Designing a minibinder against the acetyltransferase RimI

The surface this binder covers on the bacterial N-alpha-acetyltransferase RimI consists of the edge of a strand near the N-terminus and the helix beside it, which carries both charged and nonpolar side chains. Every structure and effect described here is computed by a model, and no binding has been measured.

Target sequence: MTASSIDIRRLTAADGALYRDIRLEALRASPEAFASAFEIESVRPIAWFAERLERASVLGAFSGGELAGIVGLVIGEGPKRQHKGMLVGMYVRSAARRAHVGRRLVDAALELAAQSVELVQLGVTKGNAPALRLYRSVGFVEYGLERHALKVDGRYHDEILMEKDLAGV

Starting minibinder, 72 residues: MKKILFFTVTRFPNSKGELVFLLVIAYVEEGESEEDEKKIKIPFKSLDEVKKYVKENYGYEFPIENKSSVKQ

Co-folded model of the target and the binder:
């Protein structure tokens, strides 16, 4: 059996077109998983996405030279919140899911987070069993439930709130 | 006896803003499931060093192109 390899790096403004493509794909495929909407972002130019990459830490996972998944890390603002980070915008293309790209990507995001924060949090749509299994496998634990976190096409979607303590690791 | 699952290289700046190439080797011990994966983490200063290490110690040719364009 041959081992697989994955290259994970921060996306930059030069990756704006790649980021736009995978971000819009994610918003269309799983509208209940993201606070933003395909209809809002699909009309934005590549430059808008490139500027977003400069403002935020977004990691991309490349398999065979192709962008296969993304995740963002948002650091809390100000002296009272900067010890915390939030994983946002996690998405893995369906073609890449058999290669465990999601676990590799989350592990990399946690390595990045450990350089600057003590606690990482995220929300995952209730009923998304694959995502829950993934986050548990890398050490996240549930700490709450946000009722009616999103309303999509007249239907409410709850979010399970999860966290991983990086202090003392 | 170890079974190697993945070689992952992650590129990000350290606290000094210097680019780090973190090699993560995911593996399982004989008789354990992939859910019990363990990790070896080794920082390098270049992709070439990662490739050399993996080839010399595991016999694996890392297929990633030697491009390091990540900026802080």
């Amino acid at each position: 059996m041959t081992a697989s390899s994955i290259d994970i790096r921060r996306l930059t403004a030069a990756d704006g077109a790649l980021y736009r493509d995978i971000r819009l794909e994610a918003l269309r495929a799983s509208p209940e998983a993201f606070a933003s909407a395909f209809e809002i972002e699909s009309v934005r130019p590549i430059a808008w996405f490139a500027e977003r990459l400069e403002r935020a830490s977004v990691l991309g996972a490349f398999s065979g030279g192709e962008l296969a998944g993304i995740v963002g890390l948002v650091i809390g603002e100000g002296p009272k919140r900067q010890h915390k980070g939030m994983l946002v915008g996690m998405y893995v293309r369906s073609a890449a899911r058999r290669a465990h790209v999601g676990r590799r990507l989350v592990d990399a995001a946690l390595e990045l987070a450990a350089q600057s924060v003590e606690l990482v949090q995220l929300g995952v749509t209730k009923g998304n069993a694959p995502a829950l299994r993934l986050y548990r496998s890398v050490g996240f634990v549930e700490y709450g439930l946000e009722r009616h976190a999103l309303k999509v096409d007249g239907r409410y979607h709850d979010e399970i709130l999860m966290e991983k303590d990086l202090a003392g690791v | 006896m170890k079974k190697i699952l993945f070689f992952t290289v992650t590129r990000f700046p350290n606290s000094k803003g210097e680019l780090v190439f973190l090699l993560v080797i995911a593996y399982v011990e004989e008789g354990e499931s992939e859910e019990d994966e363990k990790k070896i983490k080794i920082p390098f200063k270049s992709l070439d060093e990662v490739k050399k290490y993996v080839k010399e110690n595991y016999g694996y040719e890392f297929p990633i192109e030697n491009k390091s364009s990540v900026k802080q």

At the start, binder F7, V9 and R11 pair with target S4, I6 and I8 through backbone hydrogen bonds, while binder E37, K39 and K41 form salt bridges with the target helix. Each variant is made from the parent sequence, meaning the best design so far, and compared with it.

1. Q: What does F12L/L22H do in the binder's first and second strands? A: Predicted binding is about the same, and the parent sequence stays. Leucine 12 rests against target L59 and A108, whereas phenylalanine meets Q115. Histidine 22 replaces packing against target E111 with a hydrogen bond. These exchanges, with some packing lost elsewhere, bring no net gain.

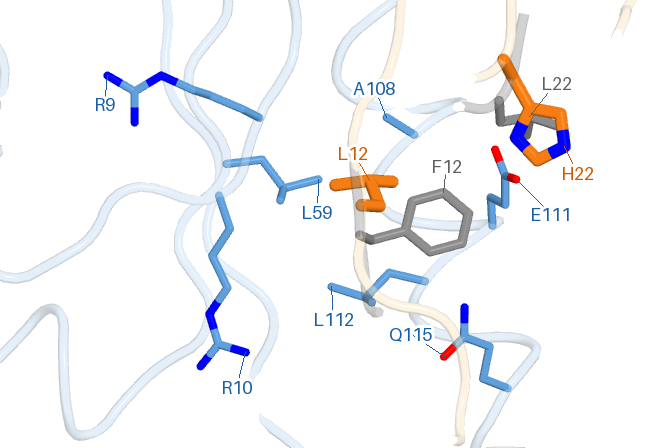
F12L/L22H near target L59, A108, E111 and Q115, with old side chains gray, new ones orange and target residues blue. Dashes in these pictures mark polar contacts in a single prediction; the description keeps to bonds found in a majority of the models.

2. Q: Does adding a hydroxyl to the first strand with F7Y matter? A: The predicted effect is neutral, so F7 remains. Either ring lies against target A3, and the hydrogen bonds to target S4 and I6 come from the backbone, which both residues share.

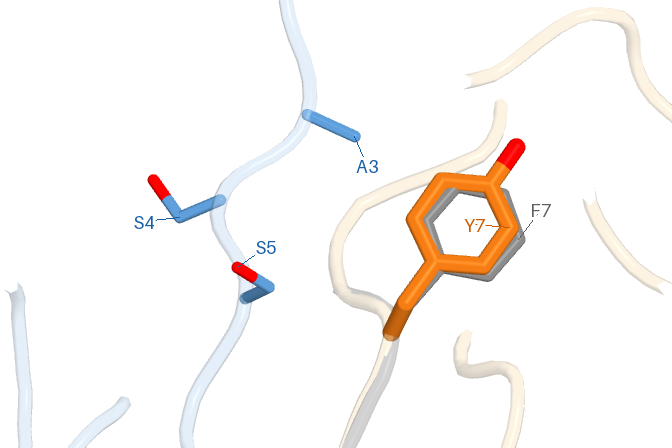
F7Y beside target A3, S4 and S5.

3. Q: What if R11G removes a side chain farther along that strand? A: Predicted binding is weaker, and R11 is kept. Arginine forms a salt bridge with target D7 and pairs its backbone with I8, while the glycine variant cannot be placed reliably. Both the missing charge and glycine's flexibility within a strand are plausible causes.

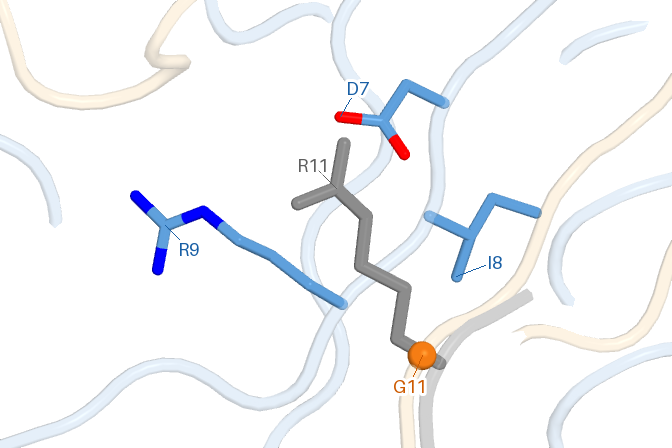
R11G with target D7, I8 and R9.

4. Q: How does K71N, in the binder's tail, fare? A: The modelled interaction is essentially unchanged, and the change is not carried forward. Lysine has no consistent partner, and although asparagine touches target A14, that peripheral contact seems to add little.

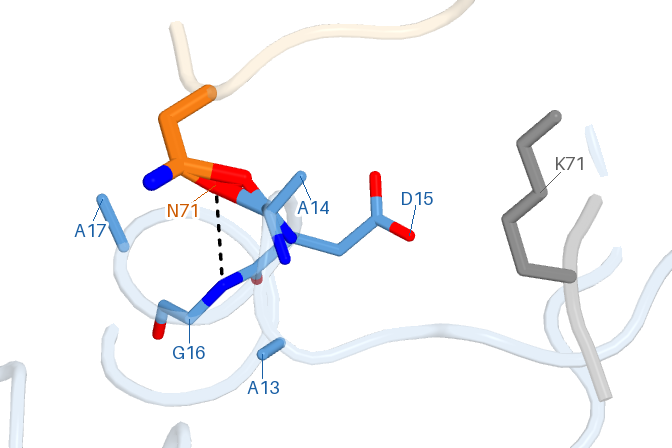
K71N near target A13 through A17, with the old binder laid onto the new pose.

5. Q: What follows from A26Y/P63S, in the second strand and a late loop? A: Predicted binding holds level, leaving the parent sequence in place. Alanine 26 only grazes target R104, whereas tyrosine lies against it and hydrogen bonds to D107. Either residue at 63 merely brushes target S5. Losses elsewhere, including binder T8's packing with target I8, may offset the gains.

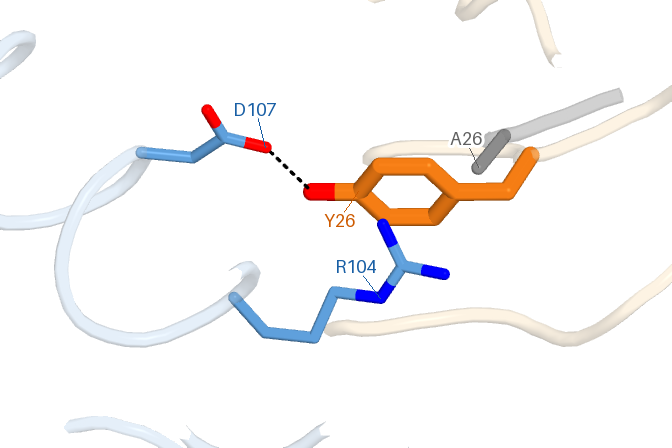
A26Y with target R104 and D107.

6. Q: What about S15K, in the loop after the first strand? A: This change is predicted to strengthen binding and enters the parent sequence. Serine makes no lasting contact, but lysine lies along target Q115 and hydrogen bonds to it through the backbone. No salt bridge appears, so reach may matter more than charge.

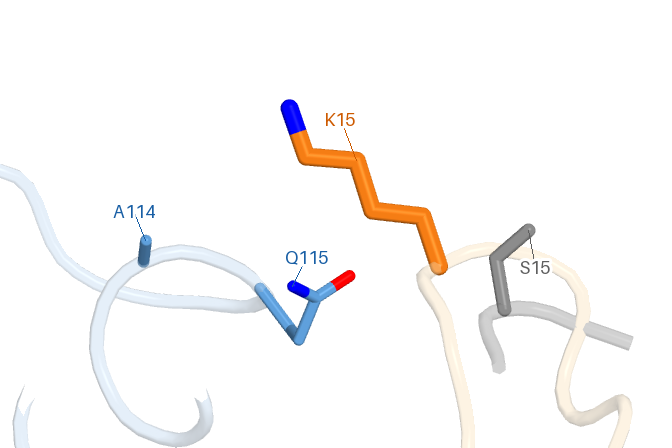
S15K beside target A114 and Q115.

7. Q: How does P13E/F62L, in the first strand and a late loop, compare? A: The modelled interaction gets stronger, and both changes are carried forward. In parent and variant alike, residue 13 hardly reaches target Q115, and leucine 62 makes less contact with target S5 than phenylalanine does. The contacts do not explain the gain, and neither change can be credited alone.

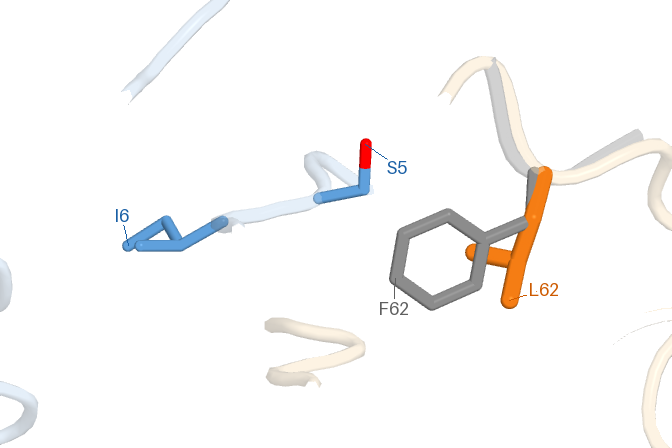
F62L near target S5 and I6.

8. Q: What happens when F6D trades a first-strand ring for an acid? A: Predicted binding is stronger, so D6 joins the parent sequence. Phenylalanine touches target S4, I6, H100 and R104. Aspartate keeps the contacts with S4 and R104 and adds a salt bridge to the latter, suggesting that complementary charge is worth more here than broad packing.

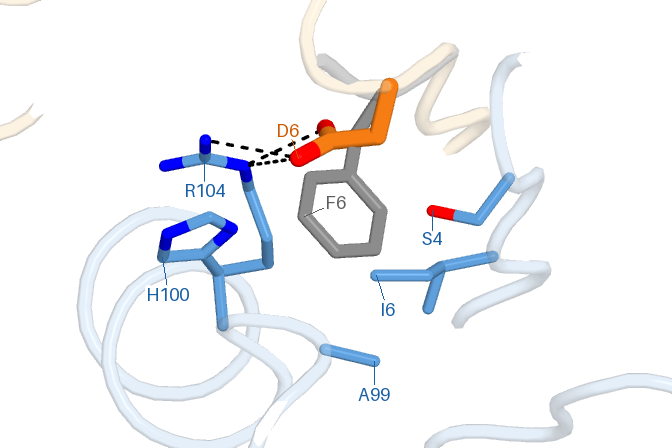
F6D among target S4, I6, H100 and R104.

9. Q: Where does T8Y/R11Q, both in the first strand, lead? A: Predicted binding is far weaker, and neither change is kept. Tyrosine retains threonine's packing with target I6, I8 and R104 and adds a hydrogen bond to D107. Glutamine keeps the backbone pairing but turns the salt bridge with target D7 into a hydrogen bond. Together with R11G, this hints that arginine's charge matters, although tyrosine's bulk may contribute too.

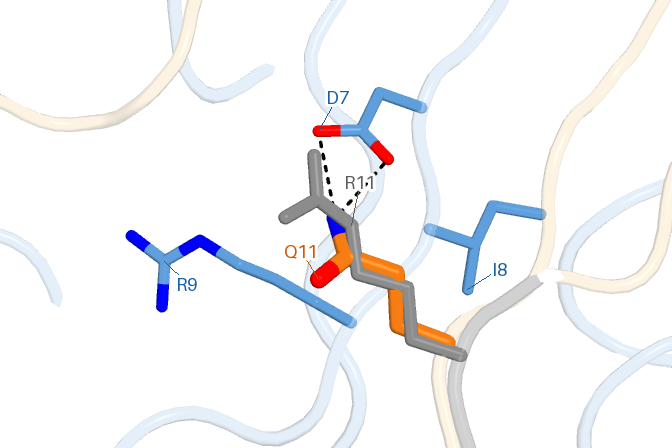
R11Q with target D7, I8 and R9.

10. Q: What does L5M/K15Y do to the first strand and its following loop? A: The predicted effect is strongly negative, and the parent sequence stands. Leucine 5 only skims target A3, S4 and R104, while lysine 15 engages Q115. The variant has no trustworthy placement, so its contacts cannot tell us which change is responsible.

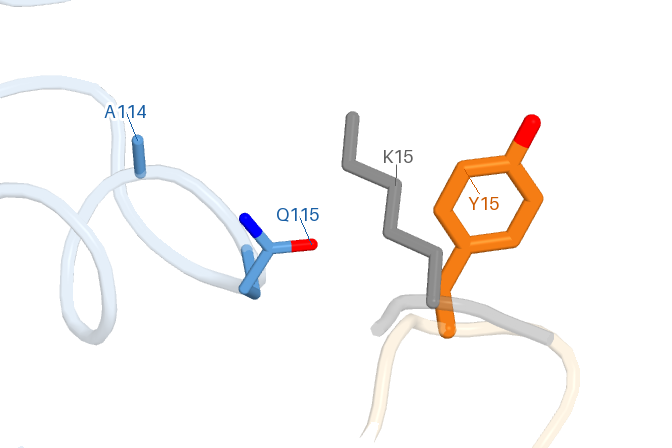
K15Y near target A114 and Q115, with the variant laid onto the earlier design's pose.

11. Q: What comes of T10L/V24T, in the first and second strands? A: This variant is expected to be a stronger binder and becomes the parent sequence. Leucine keeps threonine's contacts with target I8 and A108 and extends to E111, while binder F12 now meets target L112. Threonine 24 just reaches target D107, where valine has no regular contact. Fuller nonpolar packing is a likely explanation, though the changes are not tested separately.

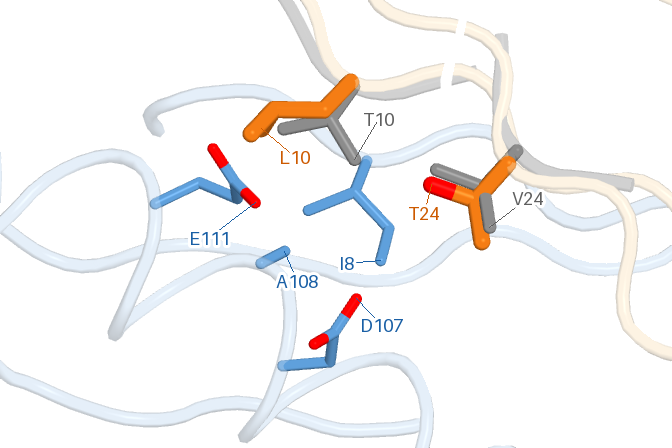
T10L/V24T with target I8, D107, A108 and E111.

12. Q: And D6Y/L47F, in the binder's first strand and helix? A: The modelled interaction gets weaker, so both are dropped. Tyrosine lies against target H100 and R104 but lacks aspartate's salt bridge, which fits the result of F6D. Phenylalanine 47 grazes target D7, where leucine has no steady partner, and binder R11 loses its salt bridge to D7. Either change could contribute.

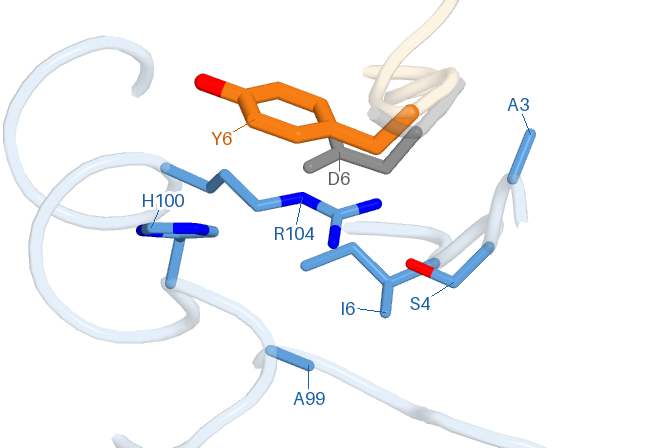
D6Y among target S4, I6, H100 and R104.

13. Q: What is the effect of K15L/I64L, both in loops? A: Predicted binding scarcely moves, and the parent sequence is retained. Leucine 15 still lies against target Q115, though the backbone hydrogen bond disappears, and either residue at 64 packs against target D7. This supports the idea that position 15 needs reach more than charge.

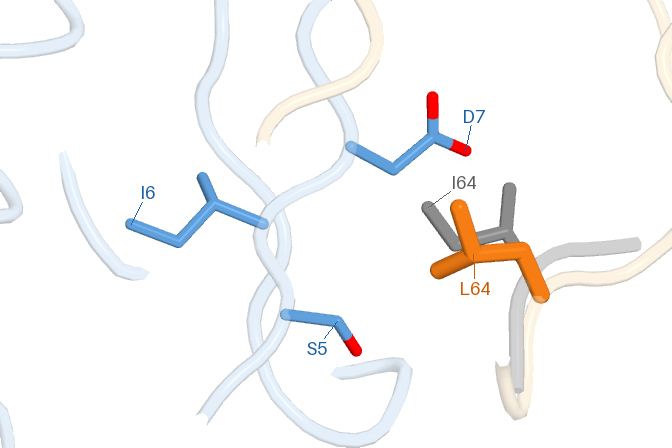
I64L beside target S5, I6 and D7.

14. Q: How does the interface respond to F12S/E37Q, in the first strand and a loop? A: The pair is predicted to weaken binding and is set aside. Phenylalanine covers target L112 and Q115, whereas serine hardly reaches L112. Glutamine 37 still touches target R103 and hydrogen bonds to R104, but gives up glutamate's salt bridges to both. Lost packing, lost charge or both may be responsible.

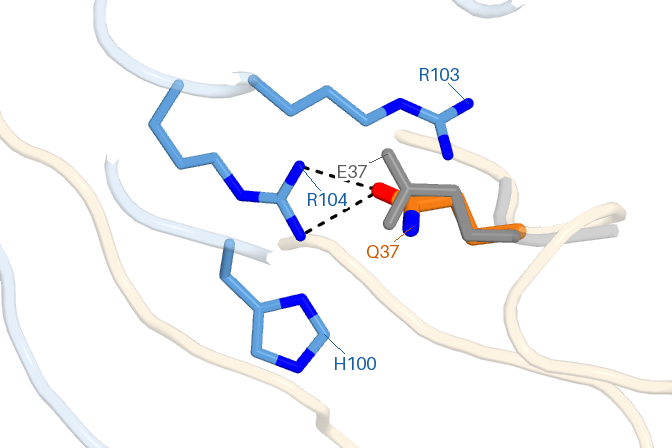
E37Q with target H100, R103 and R104.

15. Q: What if T24R/E34R puts arginines in the second strand and a loop? A: The predicted effect is negative, and the parent sequence stays. Arginine 24 forms a salt bridge with target D107, which threonine only brushes, but also sits near the positive R103 and R104. Arginine 34 keeps glutamate's hydrogen bond to target H100 and adds packing. Binder E37 and K41 lose salt bridges to target R104 and D107, respectively, suggesting that the added charge upsets an existing network.

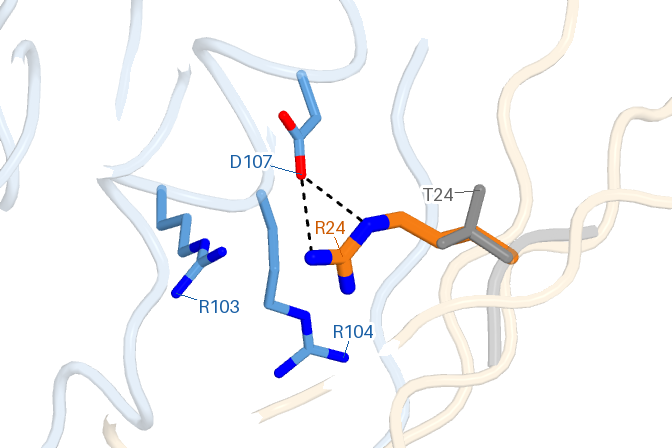
T24R with target R103, R104 and D107.

The best design overall is variant 11, which carries F6D/T10L/P13E/S15K/V24T/F62L. Its predicted binding is far stronger than that of the start, and its interface is modelled with confidence.

Final sequence: MKKILDFTVLRFENKKGELVFLLTIAYVEEGESEEDEKKIKIPFKSLDEVKKYVKENYGYELPIENKSSVKQ

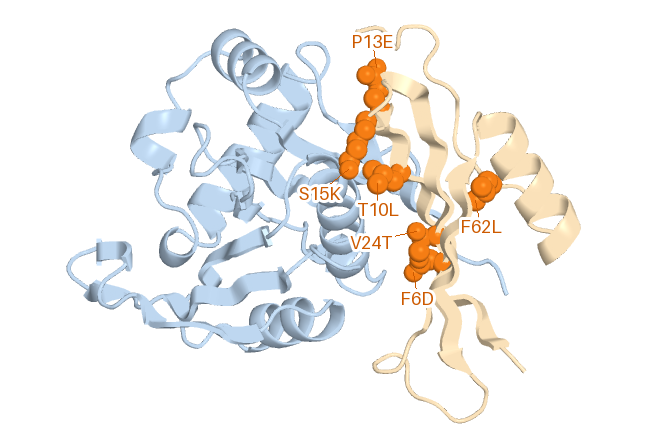
The whole final complex, with the target pale blue, the binder pale orange and side chains that differ from the start as orange spheres.

What, then, does RimI want from a binder? The predictions favor a strand that pairs through binder positions 7, 9 and 11 with target S4, I6 and I8. Along it, they favor aspartate at 6 facing target R104 and arginine at 11 facing target D7, both supported by single changes. Paired changes suggest, less firmly, a compact threonine at 8, leucine at 10 against target I8 and A108, and a sizeable nonpolar residue at 12 near target L112. Position 15 seems to suit a side chain such as lysine or leucine that reaches target Q115.

Across the target helix, the favored design matches charges, with binder E37 facing target R103 and R104, and binder K39 and K41 facing the acidic patch of D107 and E111. The predictions argue against glycine at 11, against giving up salt bridges for neutral contacts, and against adding positive charge beside the target's helix arginines.